Biochemist: Which surface of the target does this nanobody cover? The target is acetolactate synthase from bacteria, and the chain may be just one domain of it.
Target sequence: MNPHTLAQPAFAQHTLHIHAQPRPEVMERVLRVVRHRGFNLCALNMEQDCQQLRITVTVESVRPIQQLWSQLVKLVDVSRVDALEQQPRIRA
Starting nanobody: EVQLVESGGGLVQAGESLRLSCAASGSTSIISEWGWYRQPPGKQREGVAAIYLNDGPEYAESVKGRFAISKANAKNTVYLQMNSLRPEDTAVYYCKVREFLSSYWGQGTQVTVSS

Predicted complex (target, then binder):
């Protein structure tokens, strides 16, 4: 079954905040990358207005979080991927 | 570790133009964000412009239409073209980049606009 969620008492969860254009396919691309890169999705939240899309994913894996980050930041329509202690973008 | 060197600051008259440059070196990963910030006298540092891998550019409302950010990937350099300068644009201008989850800042370059 899924060994990453069983018997792994000390694996840190990672929460990423993804800033993107509010296009319908962005969420699907994000989820595809998470799955394809071998990360277990633990939580997902999406907030959208007419100007921006913010996706918050909490994942766990034995893999380094940088591997997921590097693939997410390369996605079309994604501008920024932050950790939990993030700095805001420049825009007002 | 990324090192940033700003240049192109100086003293100019209102209505003139100035171009800032920021050269990055020492990058060992993906730089995902390039930005310019400024600190006016006696005020907090504020964002001016940013450009991203797959998004941007973005501008502070006070500079839209007058400033333009661009990057030259072959030179690992980001620019800020500042047109129609006003005395309120007087500030120390800082370059910032993000590599992974870390931010790196330049030392700053002074821009002074006299009326």
């Amino acid at each position: 079954m899924n060994p990453h969620t069983l018997a792994q008492p000390a694996f840190a969860q990672h929460t990423l905040h993804i800033h993107a254009q509010p296009r319908p396919e962005v969420m699907e691309r994000v989820l595809r990358v998470v799955r394809h890169r071998g990360f277990n999705l633990c939580a997902l939240n999406m907030e959208q207005d007419c100007q921006q899309l913010r996706i918050t994913v909490t994942v766990e894996s034995v893999r380094p979080i940088q591997q997921l980050w590097s693939q997410l930041v390369k996605l079309v329509d994604v501008s920024r991927v932050d950790a939990l202690e993030q700095q805001p973008r420049i825009r007002a | 570790e990324v090192q940033l060197v700003e240049s192109g600051g100086g003293l100019v008259q209102a209505g003139e133009s100035l171009r800032l440059s920021c050269a990055a070196s020492g990058s060992t990963s993906i730089i995902s964000e390039w930005g310019w910030y400024r600190q006016p006298p006696g005020k907090q540092r504020e964002g001016v412009a940013a450009i991203y891998l797959n998004d941007g550019p973005e501008y502070a409302e006070s500079v839209k239409g007058r400033f333009a950010i661009s990057k030259a990937n072959a030179k690992n350099t980001v620019y800020l073209q500042m047109n129609s300068l006003r005395p309120e644009d007087t500030a120390v201008y800082y370059c910032k980049v993000r590599e992974f989850l870390s931010s790196y800042w330049g030392q700053g370059t002074q821009v002074t606009v006299s009326s």

Structural biologist: The site combines a helix, a strand and the loops beside them. The target's helix offers Ile65, Gln66, Trp69, Ser70, Val73 and Lys74, a mix of greasy and polar side chains. Next to it runs a strand from Ser79 to Ala83, with the charged pair Arg80 and Asp82. Loop residues such as Gln21, Asp77, Val78 and Leu84 fill in the edges. Every structure and every binding effect we discuss is computed, not measured, so whether any design really binds is unknown. The starting nanobody has no reliably predicted placement, so its own contacts can't be read.

Biochemist: Take Leu101 in CDR3 of the nanobody. What does the mutation Leu101 to Arg do?

Structural biologist: It is predicted to be deleterious, so the starting design remains the current lead. Arg swaps a greasy side chain for a long, charged one, but neither version is placed confidently, and the contacts can't explain the drop.

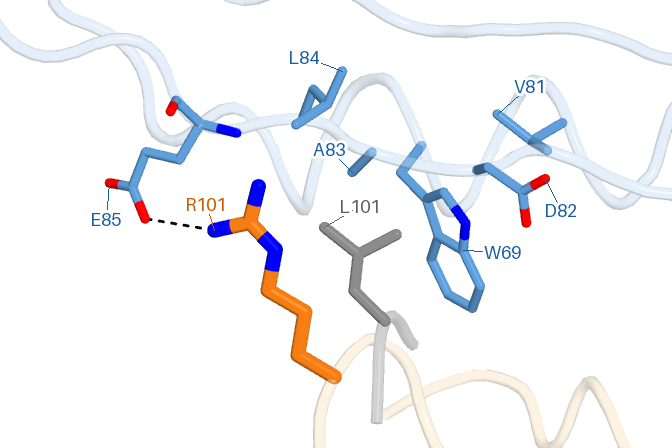
Leu101 to Arg in close-up, with the old side chain in gray, the new one in orange and target residues including Trp69, Asp82 and Leu84 in blue. Only one of the repeated predictions is pictured each time, with dashes for its possible hydrogen bonds; a bond that most other predictions lack is treated as absent in the text.

Biochemist: The next mutant changes two neighbours in CDR2, Tyr52 to Leu and Leu53 to Phe. How does it compare?

Structural biologist: Predicted binding is weaker, and the starting design is kept. The pair moves an aromatic ring from position 52 to position 53. Without a dependable pose before or after, the loss can't be assigned to either mutation.

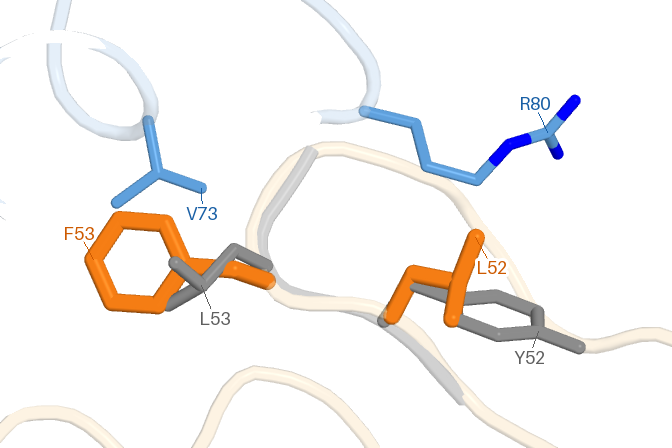
Tyr52 to Leu and Leu53 to Phe, with the old binder laid onto the new pose, near target residues Val73 and Arg80.

Biochemist: What about Asp55 to Ile in CDR2 together with Phe100 to Leu in CDR3?

Structural biologist: Predicted affinity falls, so this mutant is dropped too. One mutation removes a negative charge and the other an aromatic ring. The poses are again too uncertain to say which matters.

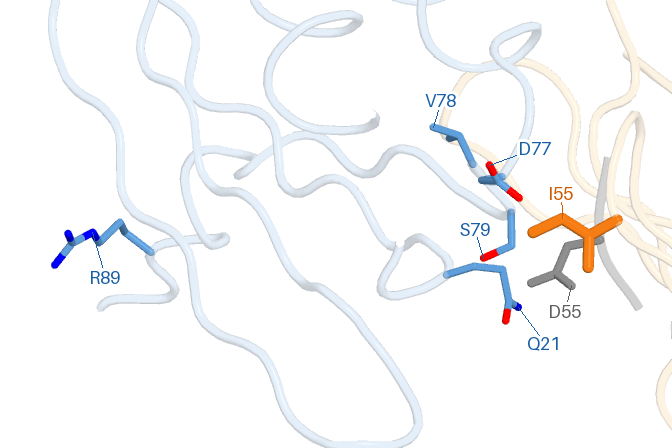
Asp55 to Ile in close-up, with target residues Gln21, Asp77, Val78, Ser79 and Arg89.

Biochemist: Now Leu101 to Arg returns, this time with Gly56 to Val in CDR2.

Structural biologist: This pair is predicted to be beneficial and becomes the current lead. Arg101 now hydrogen-bonds to the backbone of the target's Ala83 and Leu84 and packs against Ala83. Val56 makes no lasting contact. Arg101 alone was predicted to be harmful, so its value seems to depend on its context, though Gly56 to Val was never tried by itself.

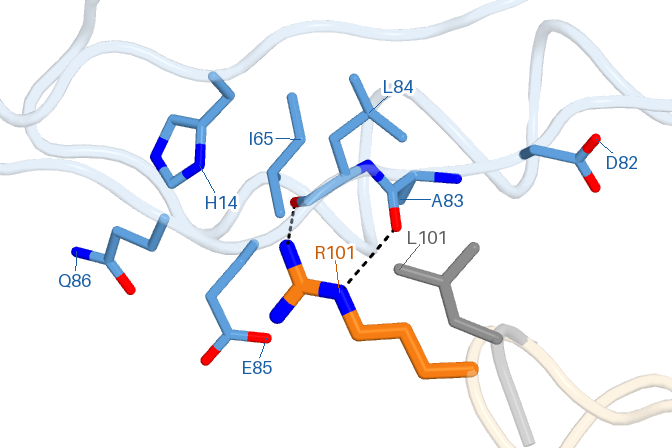
Leu101 to Arg in close-up, with target residues including Ile65, Ala83, Leu84 and Glu85.

Biochemist: On that lead, Glu33 in CDR1 becomes Asp and Phe100 becomes Leu. Both are fairly conservative.

Structural biologist: Even so, the mutant is predicted to be strongly deleterious, and the lead stands. In the lead, Glu33 forms a salt bridge with the target's Arg80, while Phe100 packs on Ile65, Gln66, Trp69 and Ala83. With both changed, the confident placement is gone. Asp keeps the charge but is shorter, and Leu lacks the ring; either could contribute, and this mutant can't separate them.

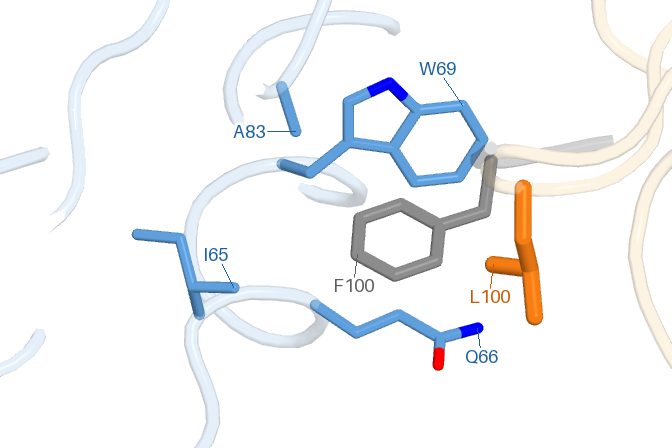
Phe100 to Leu, with the variant laid onto the earlier design's pose, beside target residues Ile65, Gln66, Trp69 and Ala83.

Biochemist: Next come Ser29 to Gly in CDR1 and Asn54 to Ser in CDR2.

Structural biologist: Predicted affinity rises, and both mutations are carried forward. That is surprising from the contacts. Ser29 gives up a hydrogen bond to the target's Gln66. Asn54 bonded to the backbone of Val76 and Val78, whereas Ser54 keeps only the bond to Val78. Fewer contacts don't explain a gain.

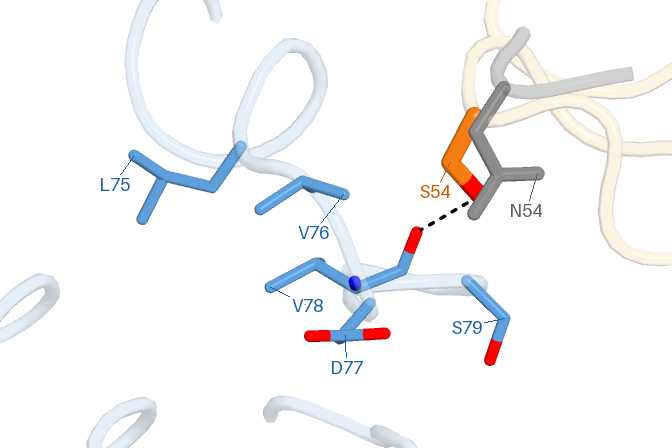
Asn54 to Ser in close-up, with target residues Leu75, Val76, Asp77, Val78 and Ser79.

Biochemist: Then Leu53 to Asn in CDR2, with Glu99 to Gln in CDR3?

Structural biologist: The modelled interaction gets weaker, so neither is kept. Leu53 packs on the target's Val73, but Asn53 only grazes Val73 and Lys74. Gln99 gains a marginal contact with Trp69. Replacing a greasy side chain with a polar one beside Val73 may cost some packing, though the two mutations came together.

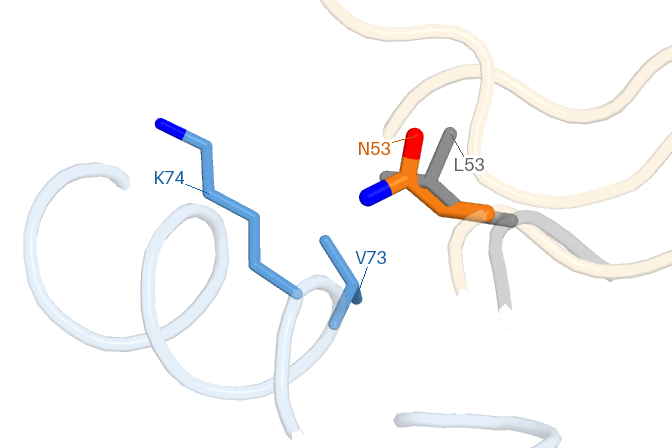
Leu53 to Asn in close-up, with target residues Val73 and Lys74.

Biochemist: Leu53 to Asn comes back, now with Ser32 to Gly in CDR1 and Pro57 to Thr in CDR2.

Structural biologist: This triple mutant is predicted to be beneficial and becomes the current lead. Here Asn53 does pack on the target's Val73. Ser32 packed on Trp69 and Val73, while Gly32 keeps only a light touch on Trp69. Position 57 has no steady contact either way. The unchanged Ile30 gains packing on Lys74, perhaps because the smaller Gly32 leaves room, but no single mutation can be credited.

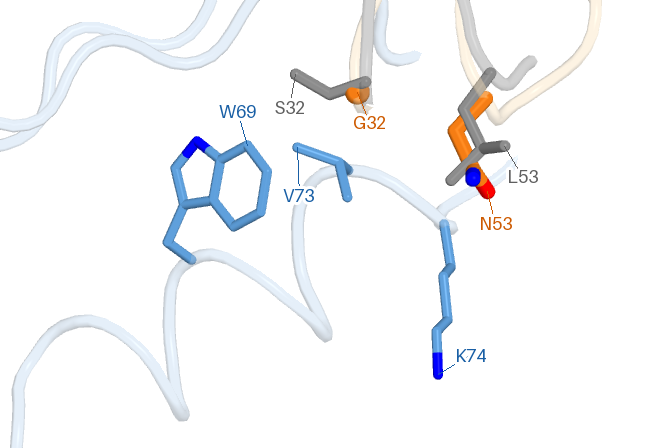
Leu53 to Asn and Ser32 to Gly in close-up, with target residues Trp69, Val73 and Lys74.

Biochemist: What if Val56 goes back to Gly and Arg101 becomes Val?

Structural biologist: Predicted binding is far weaker, and the lead is unchanged. Val56 now packs on the target's Gln21, Asp77 and Ser79, and Gly56 loses all of that. Val101 can't replace Arg101's hydrogen bonds to the backbone of Ala83 and Leu84, presumably because its side chain is nonpolar. Ile30 also loses Lys74. The shares of the two mutations remain unknown.

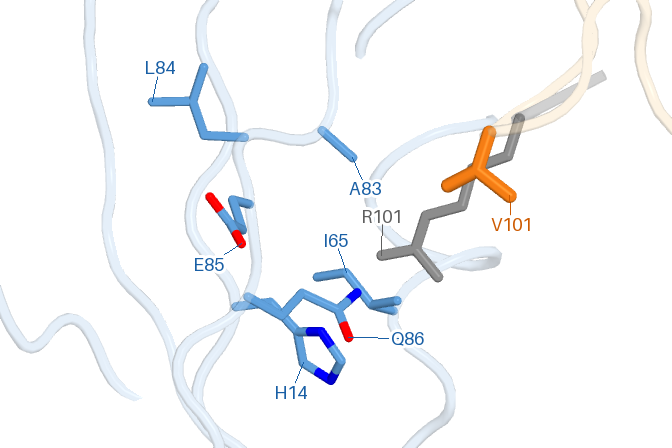
Arg101 to Val in close-up, with target residues including Ile65, Ala83, Leu84 and Glu85.

Biochemist: The next mutant has Ile30 to Pro in CDR1, plus Glu99 to Asp and Phe100 to Ser in CDR3.

Structural biologist: It is predicted to be severely deleterious and is not kept. Ile30 packs on the target's Trp69 and Lys74, Phe100 covers Ile65, Gln66, Trp69 and Ala83, and Glu99 makes only slight contact with Trp69. The mutant has no trustworthy pose. Small, polar Ser can't fill the space of a Phe ring, which is a plausible part of the loss, but three changes are mixed here.

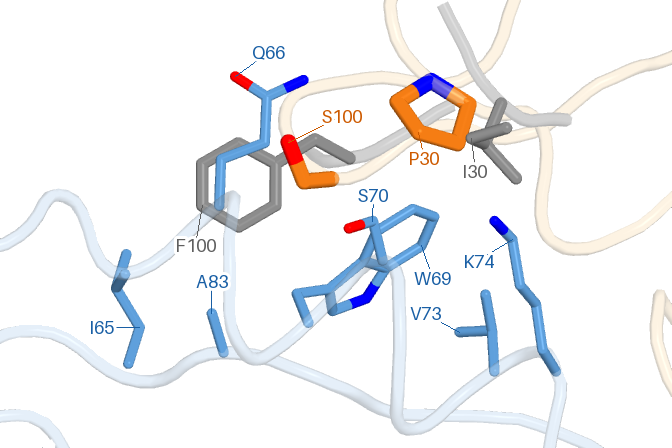
Phe100 to Ser and Ile30 to Pro in close-up, with target residues including Ile65, Trp69, Lys74 and Ala83.

Biochemist: Glu33 to Leu is tested alone. What happens?

Structural biologist: Predicted affinity falls sharply, so Glu33 stays. This time the effect belongs to one mutation. Glu33 has a salt bridge with the target's Arg80; Leu has no charge to offer it, which likely explains the loss, and the predicted placement is no longer confident.

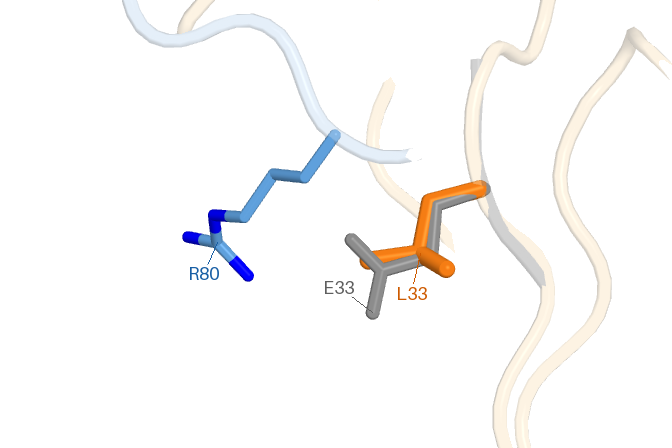
Glu33 to Leu, with the variant laid onto the earlier design's pose, beside target residue Arg80.

Biochemist: Consider Ser54 to Gln and Val56 to Thr in CDR2, with Arg98 to Tyr in CDR3.

Structural biologist: The combination is predicted to be highly deleterious, and the lead holds. Ser54 bonds to the backbone of the target's Val78, and Val56 packs on Gln21, Asp77 and Ser79. Arg98 pairs with Asp82 and packs on Arg80, despite the like charge there. Tyr can't form that salt bridge, a likely cost, but the mutant's uncertain pose hides how the damage divides.

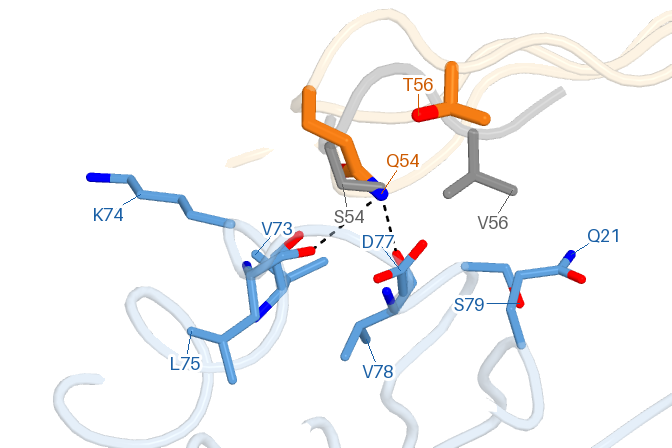
Ser54 to Gln and Val56 to Thr in close-up, with target residues including Gln21, Asp77, Val78 and Ser79.

Biochemist: And Phe100 to Trp, one aromatic for another?

Structural biologist: It is predicted to be neutral, so Phe100 stays in the lead. Trp100 packs on the same four target residues, Ile65, Gln66, Trp69 and Ala83, probably because it is also a large aromatic. Arg101 loses its hydrogen bond to the backbone of Ala83, without a clear net effect.

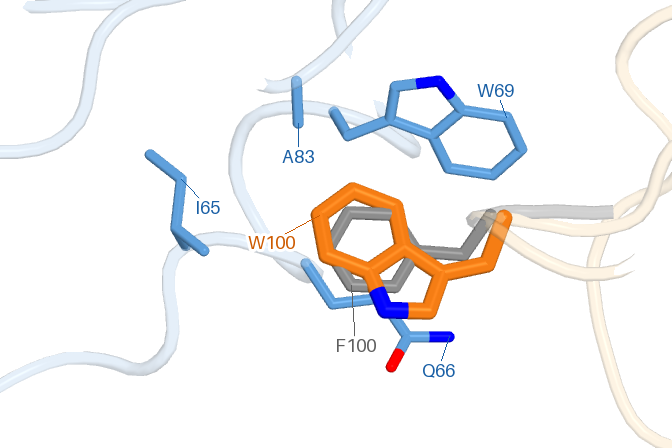
Phe100 to Trp in close-up, with target residues Ile65, Gln66, Trp69 and Ala83.

Biochemist: Now two CDR1 mutations, Ile30 to Leu and Glu33 to Gln.

Structural biologist: The modelled interaction gets much weaker, and neither is adopted. Leu30 still packs on the target's Trp69, but swaps Lys74 for Ser70. Gln33 merely brushes Arg80, and Arg98 stops packing there. Gln is close to Glu in size but uncharged, so the lost salt bridge is a likely contributor, in line with Glu33 to Leu.

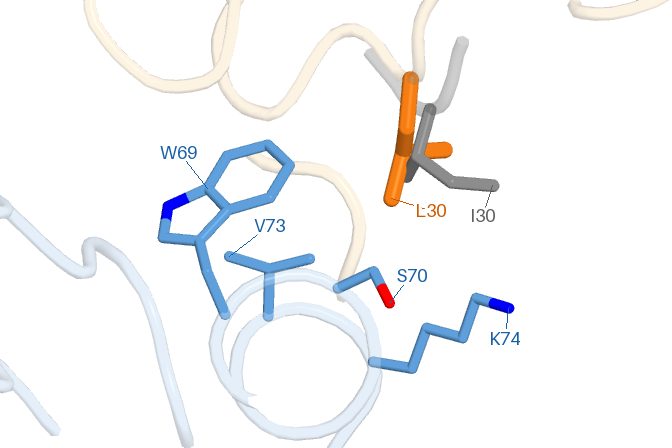
Ile30 to Leu in close-up, with target residues Trp69, Ser70, Val73 and Lys74.

Biochemist: What does Thr28 to Val in CDR1 do by itself?

Structural biologist: It is predicted to be beneficial, and Val28 joins the current lead. The contacts don't show why. Neither Thr28 nor Val28 has a steady contact with the target, and elsewhere Ile30 loses Lys74 while Arg101 loses its bond to the backbone of Ala83.

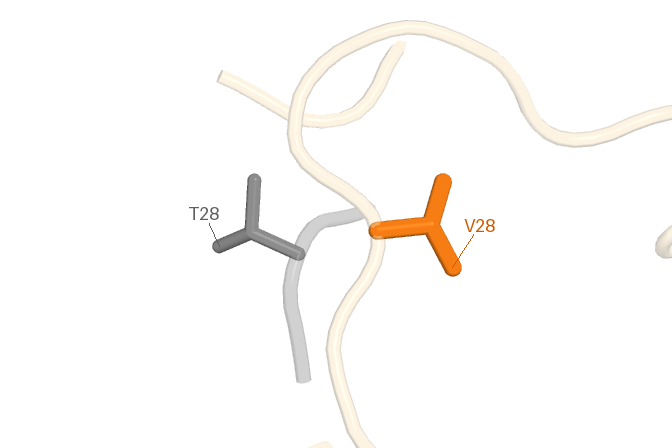
Thr28 to Val in close-up, with no target residue close enough to be drawn.

Biochemist: On that lead, Asn53 becomes Trp, Ser54 becomes Gly and Phe100 becomes Leu.

Structural biologist: Predicted binding is far weaker, so the lead survives intact. Asn53 packs on the target's Val73, Ser54 bonds to the backbone of Val78, and Phe100 has its four-residue patch. None of these can be confirmed in the mutant, whose pose is unreliable. Gly has no side chain to make Ser54's bond, but the three effects can't be separated.

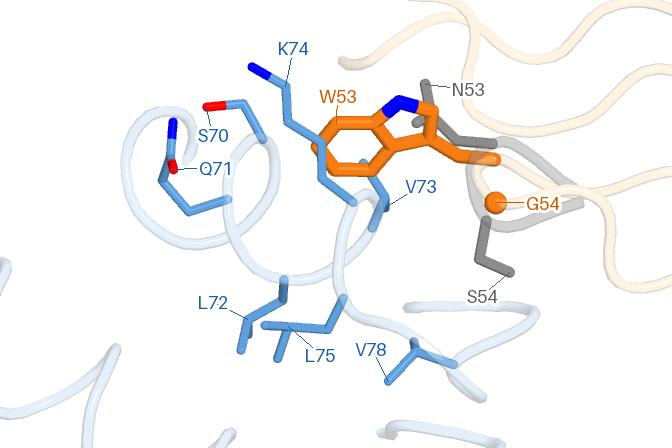
Asn53 to Trp and Ser54 to Gly, with the variant laid onto the earlier design's pose, near target residues including Val73, Lys74 and Val78.

Biochemist: So which design is the overall best?

Structural biologist: The lead that gained Val28. It is predicted to bind far better than the starting nanobody, and its interface is modelled with confidence.
Final nanobody: EVQLVESGGGLVQAGESLRLSCAASGSVGIIGEWGWYRQPPGKQREGVAAIYNSDVTEYAESVKGRFAISKANAKNTVYLQMNSLRPEDTAVYYCKVREFRSSYWGQGTQVTVSS

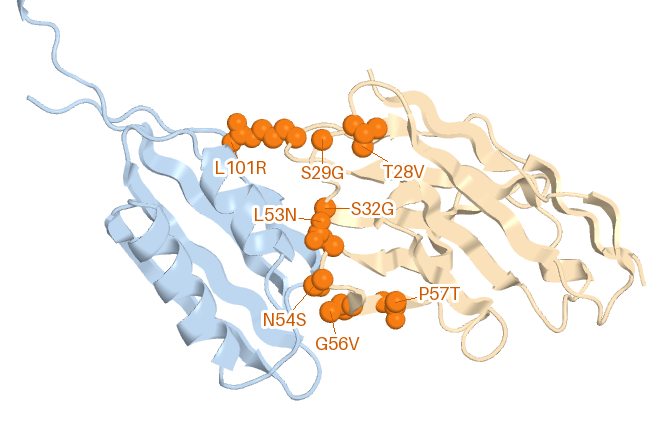
The whole final complex, with the target in pale blue, the binder in pale orange and the side chains that differ from the start as orange spheres.

Biochemist: What does this target want from a binder?

Structural biologist: The predictions favor an acid at position 33 to meet the target's Arg80. Glu is the best-supported choice: Leu alone is very costly, and mutants carrying Asp or Gln also lose, though with other changes. At 100 they favor a large aromatic over Ile65, Gln66, Trp69 and Ala83. Phe and Trp look equivalent, while every mutant with Leu or Ser there does worse, always in company.

Arg98 suits Asp82, and Arg101 suits the backbone at Leu84, but Arg101 helped only alongside Val56. Val56 itself fits against Gln21, Asp77 and Ser79. Ser54 reaches the backbone of Val78, and Ile30 gives a greasy contact with Trp69. Asn53 can pack on Val73, but its outcome varied with its partners. The gain from Val28 is a reminder that a residue without contacts can still matter in the predictions.

Biochemist: And what should be avoided?

Structural biologist: Above all, removing the charge at 33. It also looks unwise to give up the aromatic at 100, or to strip Val56 and Arg101 together. The warnings about Pro30, Tyr98 and Trp53 are weaker, because each was tried only in combination.